# Editing an antibody Fv against a DUF4258 domain-containing protein

Target, a DUF4258 domain-containing protein: MVIMSIILKITKHADDKRRLEGISINQIKTAIKRGSIIKQTDGYLAHYSYIKVAYKKIGKGVYKIKTVFVD

Starting Fv: VH: QVQLVESGGGVVKPGGSLRVSCVVSGFTVSENVMHWVRQAPGKGLEWVSSIAPGGGNTNYAESVKGRFTISRDNAKNSLYLQMNSLRAEDTAVYYCARAGIYGGTFNFLDPWGQGTLVTVSS VL: QAVVTQPPSVSGAPGQRVIISCTGSGSEYRSDAKVHWYQQLPGTAPKLLIYGNNKRPSGVPDRFSGSKSGTSASLAITGLQAEDEADYYCQSRLIANRLVFGGGTKLTVL

This is the structural model for those sequences.
């Protein structure tokens, strides 16, 4: 049985920003799994509920989180 | 059809406790940022508290921090505000509201409930 | 710390135009934050009137309009009608899903 999971590699800067906004790791994972995904020049932008997550894929199921923000 | 209905208001003495509730239909409380906003008689609107989905933050106005607790019950699609150590200045109509997210805009309040009156009086 | 200031009252005759200002200040107030407006008719809950500085939800007449420049926002009401007599509040968001409201403006239709 293959269990689909994702691993986040969150930069210190992105982690500081998400903590400031009170955004959980679960919200970030949910945005990547279920969100509307827009390809950008250098990665992807996921939008789910009120948050946006800018990330890169750096391996199978492994995502580098560049930033998290709220409009 | 979207509805928010507050209940549980009443008269309580200073130092007492009261829980107000907001029953929601037409959307899920668990997937939305929800707010409590209050209005003292003849006064303006004052933001009280918020709760985010997905294990996100809860937050409170400084005037209520440490005394009030926001929570939700996903099975009952309900939002709560537990109010402890009540003071006369907590007398207000308490509204629940959903944070809207559309048109590239977030954290405006739409819709609002009708409110429930809490009176803190000796 | 964030403070949002509105005039306590404004008035106008039927058919005239009124403007209600909303000015944010304080260390936590973001100059790029969107401003939203609510109408509260006597004895009722507030209702969303304008969101995202200048957008009208369905059912709000186009005689209500909003604008924003920096930390100052305005609600304009043209073609003033007796039913517009209400309290008006502006609101902005702060970080971590906190909100701040203006003090409110009572509109009197003469």
């Amino acid at each position: 049985m293959v269990i689909m999971s994702i691993i986040l590699k969150i930069t210190k800067h992105a982690d500081d920003k998400r903590r400031l906004e009170g955004i959980s790791i679960n919200q970030i994972k949910t945005a990547i799994k279920r969100g509307s995904i827009i390809k950008q020049t250098d990665g992807y932008l996921a939008h789910y509920s009120y948050i946006k997550v800018a990330y890169k894929k750096i391996g199978k199921g492994v995502y580098k989180i560049k930033t998290v923000f709220v409009d | 059809q979207v509805q928010l209905v507050e209940s549980g208001g009443g008269v309580v003495k200073p130092g007492g406790s009261l829980r107000v509730s907001c029953v929601v239909s037409g959307f899920t409380v668990s997937e939305n940022v929800m707010h409590w906003v209050r209005q003292a008689p003849g006064k303006g609107l004052e933001w009280v508290s918020s709760i985010a989905p997905g294990g996100g933050n809860t937050n409170y106005a400084e005037s209520v921090k440490g005394r009030f607790t926001i929570s939700r019950d996903n099975a009952k699609n309900s939002l709560y505000l537990q109010m402890n150590s009540l003071r006369a200045e907590d007398t207000a109509v308490y509204y629940c509201a959903r944070a809207g997210i559309y048109g590239g805009t977030f954290n405006f309040l739409d819709p609002w409930g009708q409110g429930t009156l809490v009176t803190v009086s000796s | 710390q964030a403070v949002v200031t509105q005039p306590p009252s404004v008035s106008g005759a039927p058919g005239q135009r009124v403007i209600i200002s909303c000015t944010g200040s304080g260390s936590e107030y973001r100059s790029d934050a969107k401003v939203h407006w609510y109408q509260q008719l006597p004895g009722t809950a507030p209702k969303l009137l304008i969101y995202g500085n200048n957008k009208r939800p369905s059912g709000v007449p186009d005689r209500f309009s909003g604008s924003k420049s920096g930390t100052s926002a305005s609600l304009a009401i043209t073609g003033l009608q007796a039913e517009d007599e209400a309290d008006y509040y502006c609101q902005s968001r702060l970080i971590a899903n906190r909100l701040v409201f203006g003090g409110g403006t009572k509109l009197t239709v003469l």

The site comprised helical residues Leu20, Glu21, Asn26 and Gln27, strand residue Tyr48, and loop residues Gly22, Ser24, Ser49, Tyr50, Val70 and Asp71. Target residues carry no prefix, while H: and L: mark the binder's heavy and light chains, each numbered sequentially.

All structures and binding changes came from computer prediction, not experiment. Each step was compared with the reference, the best design up to that point.

## Step 1: H:Ala52Pro/L:Ile95Leu

H:Ala52 in CDR-H2 grazed Tyr50, and L:Ile95 in CDR-L3 rested against Leu20 and Glu21. The variant was predicted to bind better and became the reference. Proline packed against Tyr50, leucine kept only Glu21, and L:Asn97 gained a hydrogen bond to Tyr50. Fuller burial of the tyrosine may have helped, though neither edit was tested alone.

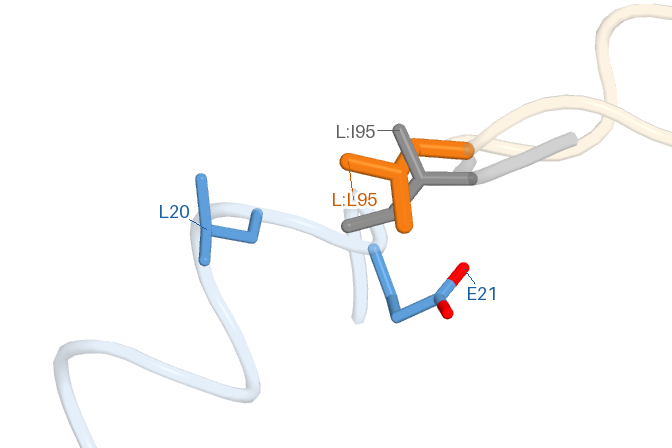
L:Ile95Leu with Leu20 and Glu21, showing the old side chain in gray, the new in orange and target residues in blue. Throughout, dashed lines are the polar contacts of just the one model drawn; the text goes by what most predictions agree on, which may be fewer bonds.

## Step 2: H:Gly54Thr/H:Phe106Met

The H:Gly54 backbone hydrogen-bonded to Ser24 and Asn26, while H:Phe106 in CDR-H3 lay against Tyr50 and Val70. This pair underperformed badly in silico. Methionine additionally reached His47 and Asp71, but threonine only touched Gln27, and the backbone bonds from H:54, H:Pro53 and H:Asn57 vanished. A branched residue may have distorted CDR-H2, and losing the aromatic ring could also have mattered.

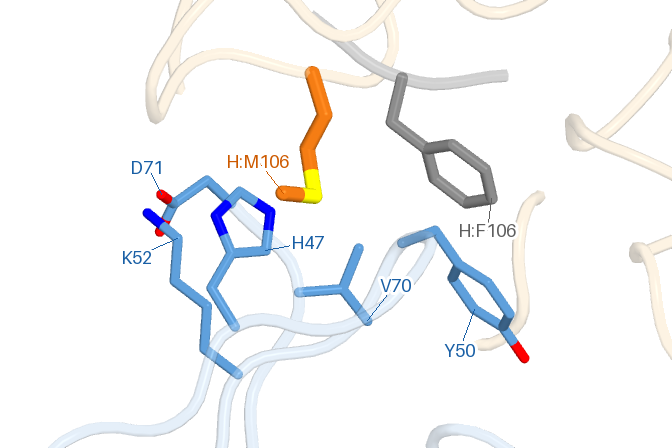
H:Phe106Met with His47, Tyr50, Lys52, Val70 and Asp71.

## Step 3: H:Gly55Asp

H:Gly55 in CDR-H2 only brushed Ser24. Aspartate came out ahead in the prediction and was carried forward. It hydrogen-bonded to Ser24 and Asn26 and nestled against the latter. A short carboxylate suits these hydroxyl and amide donors, apparently outweighing losses that included the H:Gly54 bond to Ser24.

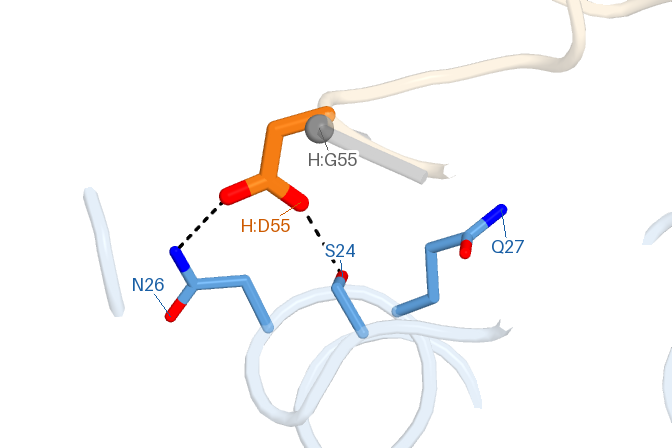
H:Gly55Asp with Ser24, Asn26 and Gln27.

## Step 4: H:Phe106Leu/L:Leu95Val

H:Phe106 covered Tyr50 and Val70, and L:Leu95 now touched both Leu20 and Glu21. Shrinking both gave a much poorer predicted binder. The pose shifted: H:Leu106 left Val70 and met Tyr50, Ile51, Lys52 and Asp71, while valine retained only Leu20. The smaller side chains perhaps failed to hold the original orientation.

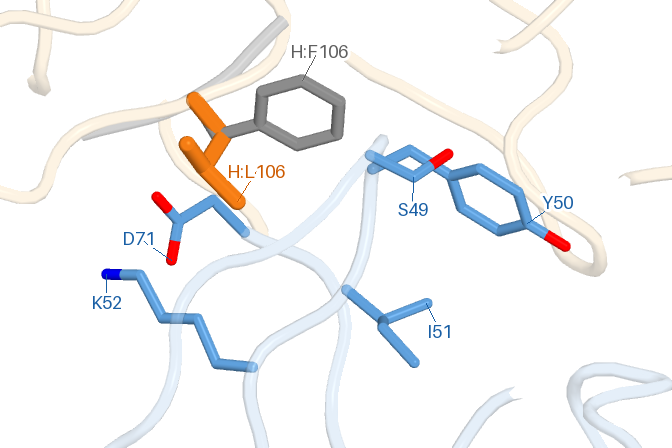
H:Phe106Leu with Ser49, Tyr50, Ile51, Lys52 and Asp71, the old binder laid onto the new pose.

## Step 5: H:Asp55Tyr/H:Ile101Glu

H:Asp55 bonded to Ser24 and Asn26, and H:Ile101 in CDR-H3 leaned on Tyr50. Predicted binding was far worse. Tyrosine touched Asn26 without either hydrogen bond, while glutamate bonded to His47 and contacted Ser49 and Tyr50. The lost bonds, or a charge beside the Tyr50 ring, could explain the drop.

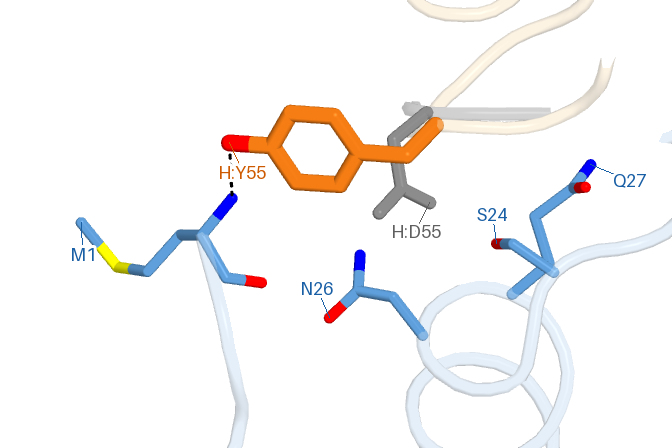
H:Asp55Tyr with Met1, Ser24, Asn26 and Gln27.

## Step 6: H:Phe106Asp/L:Leu95Asp

These edits replaced the hydrophobic partners of Tyr50 and Val70 (H:Phe106) and of Leu20 and Glu21 (L:Leu95). The variant fell far behind in the prediction. No reliable binding arrangement emerged. Burying carboxylates is costly, and L:Asp95 might also have repelled Glu21.

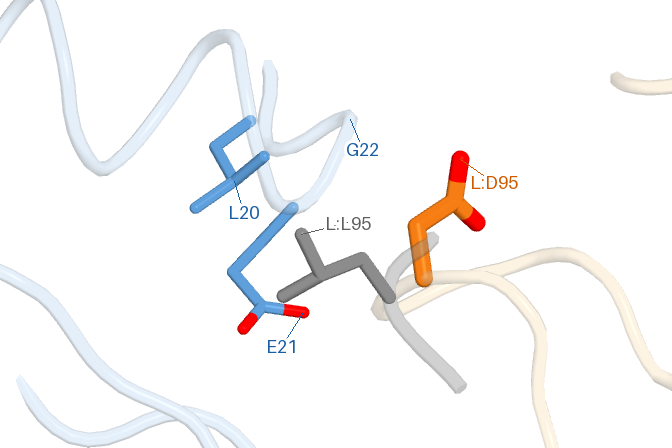
L:Leu95Asp with Leu20, Glu21 and Gly22.

## Step 7: H:Phe106Asp

Here only the ring against Tyr50 and Val70 was replaced. The design was predicted to bind far worse. Aspartate merely skimmed His47, Ser49 and Tyr50, while H:Ile101 lost Tyr50 and L:Arg93 lost its bond to the Asp71 backbone. This edit alone sufficed for a large loss, suggesting that the ring supported neighbouring contacts too.

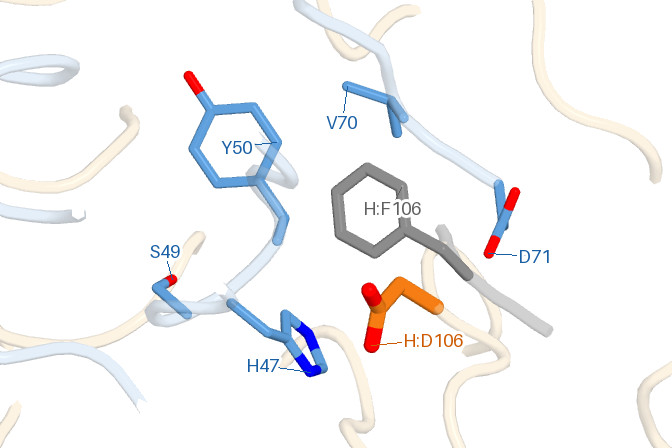
H:Phe106Asp with His47, Ser49, Tyr50, Val70 and Asp71.

## Step 8: H:Pro53Leu/L:Arg93His

H:Pro53 in CDR-H2 touched Tyr50 and bonded to Gln27 through its backbone. L:Arg93 in CDR-L3 formed a salt bridge with Glu21 and bonded to the Val70 and Asp71 backbones. The double edit underperformed severely in silico, leaving the placement uncertain. Histidine, shorter and mostly neutral, probably could not span those partners, and leucine may have loosened CDR-H2.

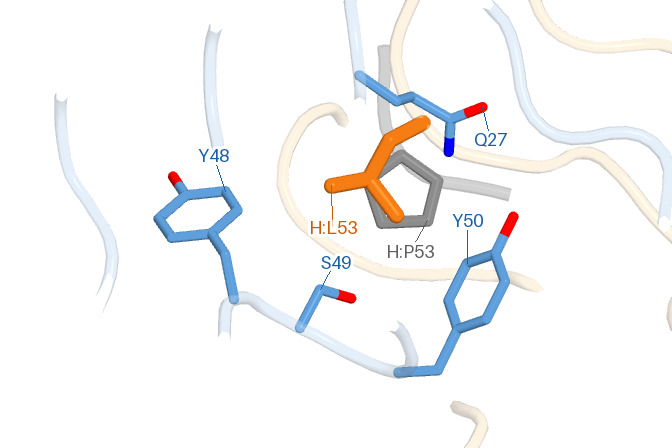
H:Pro53Leu with Gln27, Tyr48, Ser49 and Tyr50.

## Step 9: H:Val33Gln

H:Val33 in CDR-H1 sat against Tyr50. Glutamine made a far poorer predicted binder. No dependable pose was found, perhaps because a longer, polar side chain did not fit this nonpolar spot.

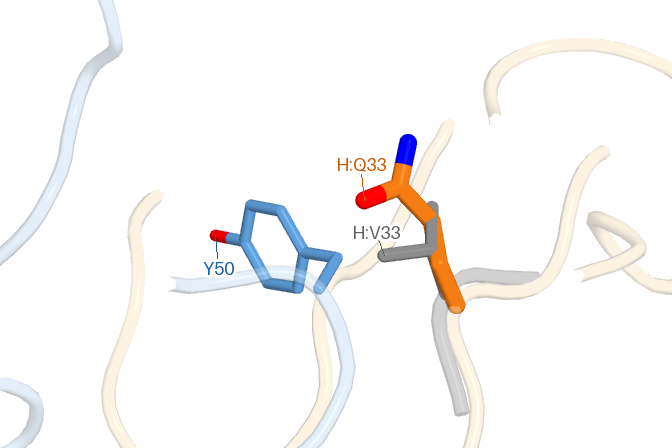
H:Val33Gln with Tyr50, the variant laid onto the earlier design's pose.

## Step 10: H:Asp55Met/H:Gly56Arg

H:Asp55 held Ser24 and Asn26, and its neighbour H:Gly56 lightly touched Gly22, Ser24 and Gln27. The pair came out far behind in the prediction. Neither new residue made lasting contact, H:Pro52 lost Tyr50, and H:Pro53 lost Gln27. Methionine could not reproduce the carboxylate's bonds, and arginine may have disturbed the turn.

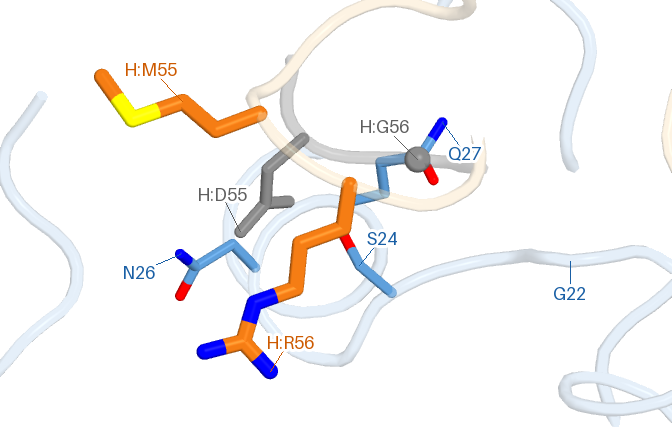
H:Asp55Met/H:Gly56Arg with Gly22, Ser24, Asn26 and Gln27.

## Step 11: H:Phe106Tyr/L:Ala33Ser

H:Phe106 bridged Tyr50 and Val70, whereas L:Ala33 in CDR-L1 had no consistent target contact. The variant was predicted to bind worse. Serine likewise stayed clear, and tyrosine kept Tyr50 but lost Val70. L:Arg93 also lost its bonds to the Val70 and Asp71 backbones, possibly because the added hydroxyl crowded that corner.

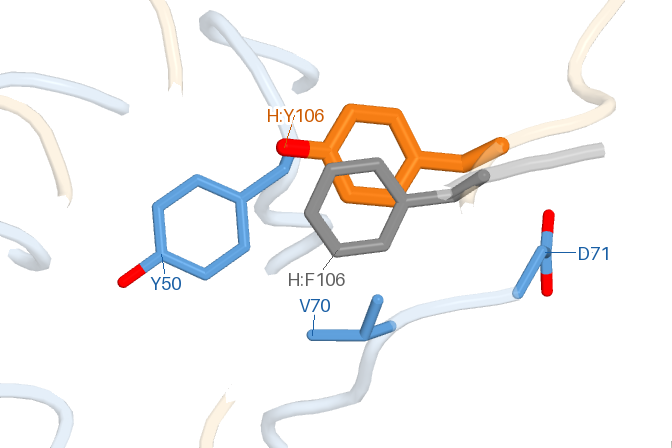
H:Phe106Tyr with Tyr50, Val70 and Asp71.

## Step 12: L:Arg93Ala

L:Arg93 linked Glu21 to Val70 and Asp71. With alanine there, the design underperformed heavily in silico. The model could not settle on a trustworthy complex, which suggests that the long, positively charged side chain anchored this acidic region.

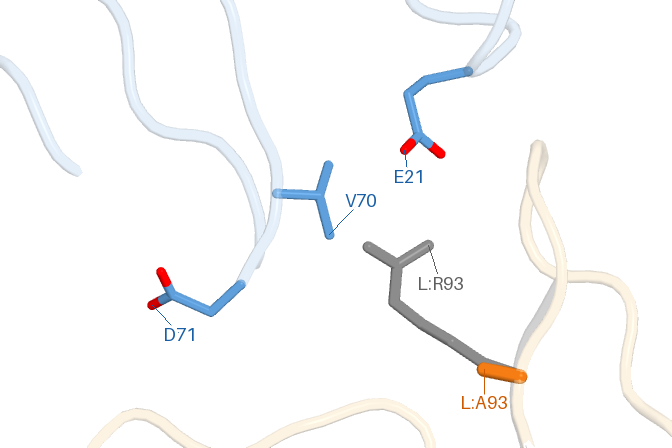
L:Arg93Ala with Glu21, Val70 and Asp71, the variant laid onto the earlier design's pose.

## Step 13: H:Glu31Tyr/H:Asn57Leu

H:Glu31 in CDR-H1 bonded to Ser49 through its backbone, and H:Asn57 in CDR-H2 lay against Gly22, paired backbone to backbone. The result was a better predicted binder and the new reference. Tyrosine packed against Tyr48 and Ser49 and added a bond to the Ser49 backbone, while leucine preserved the Gly22 contacts. H:Phe106 reached Asp71, though L:Arg93 lost its Val70 bond. The new aromatic contact plausibly helped, but the edits were not separated.

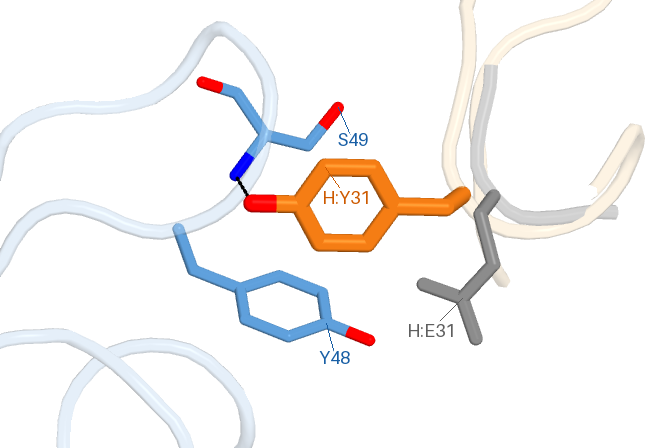
H:Glu31Tyr with Tyr48 and Ser49.

## Step 14: H:Tyr31Lys/H:Val33Thr

H:Tyr31 engaged Tyr48 and Ser49, and H:Val33 abutted Tyr50. This variant came out behind in the prediction. Lysine hardly reached Ser49, and threonine only grazed Tyr50. Both edits traded packing surface for polarity, which likely weakened the CDR-H1 contact.

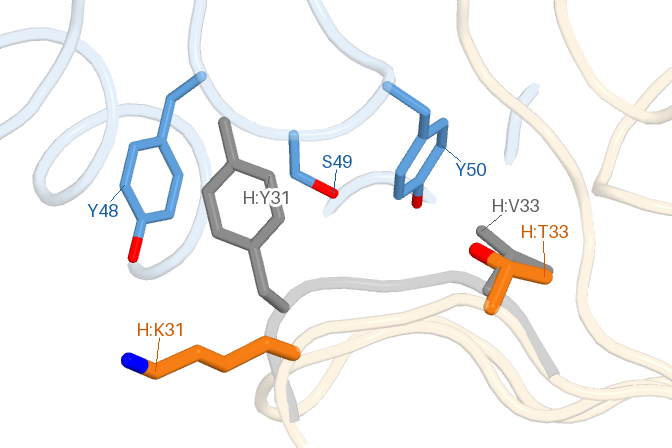
H:Tyr31Lys/H:Val33Thr with Tyr48, Ser49 and Tyr50.

## Step 15: H:Leu57Thr/L:Ala96Val

H:Leu57 touched Gly22 and L:Ala96 in CDR-L3 touched Glu21, each also bonding through its backbone. The pair was predicted to bind worse. Those contacts survived and threonine added a bond to Gly22, so local interactions did not explain the outcome. Elsewhere, H:Phe106 and L:Arg93 both lost Asp71.

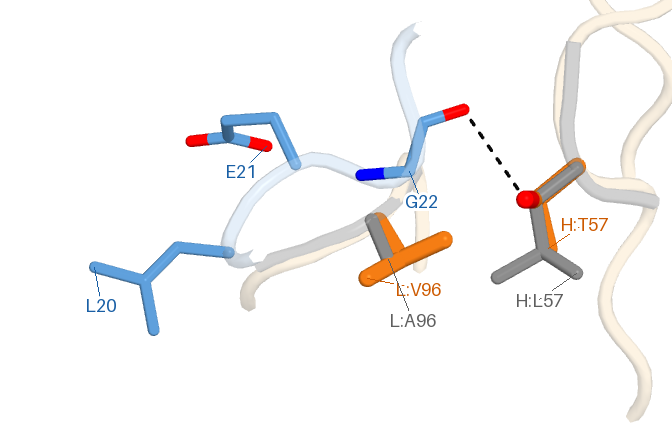
L:Ala96Val and H:Leu57Thr with Leu20, Glu21 and Gly22.

## The final design

The best design came from step 13 and carried H:Glu31Tyr/H:Ala52Pro/H:Gly55Asp/H:Asn57Leu/L:Ile95Leu. It was predicted to bind far better than the starting Fv, with a confidently modelled interface.

Final sequence: VH: QVQLVESGGGVVKPGGSLRVSCVVSGFTVSYNVMHWVRQAPGKGLEWVSSIPPGDGLTNYAESVKGRFTISRDNAKNSLYLQMNSLRAEDTAVYYCARAGIYGGTFNFLDPWGQGTLVTVSS VL: QAVVTQPPSVSGAPGQRVIISCTGSGSEYRSDAKVHWYQQLPGTAPKLLIYGNNKRPSGVPDRFSGSKSGTSASLAITGLQAEDEADYYCQSRLLANRLVFGGGTKLTVL

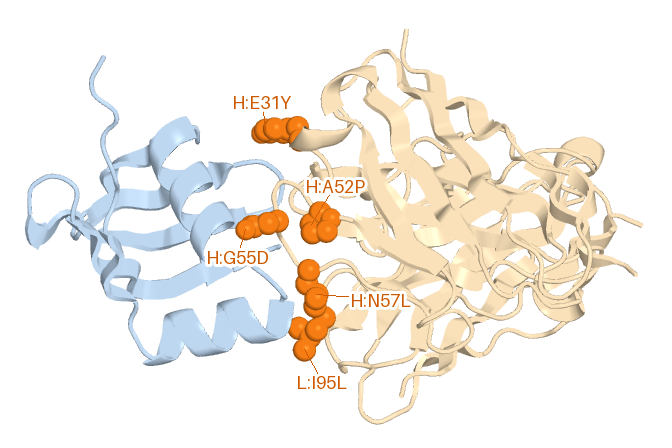
The whole final complex, with the target pale blue, the binder pale orange and side chains differing from the start as orange spheres.

## What this target wants from a binder

The predictions favored a nonpolar cradle around Tyr50, built from H:Val33, H:Pro52, H:Pro53, H:Ile101 and H:Phe106. Every variant replacing H:Phe106 or H:Val33 fell behind, though most carried a second edit.

Around that core, they favored a long cation, L:Arg93, between Glu21 and Asp71, and a short hydrogen-bond acceptor, H:Asp55, at Ser24 and Asn26. With support only from paired edits, they also preferred tyrosine at H:31 against Tyr48 and Ser49, leucine at H:57 and L:95, and alanine at L:96.

The changes to avoid, by these predictions, were polar or charged replacements in the Tyr50 cradle, shortening L:Arg93, and bulky residues at H:54 to H:56, where the modelled CDR-H2 loop relied on compact residues and hydrogen bonds.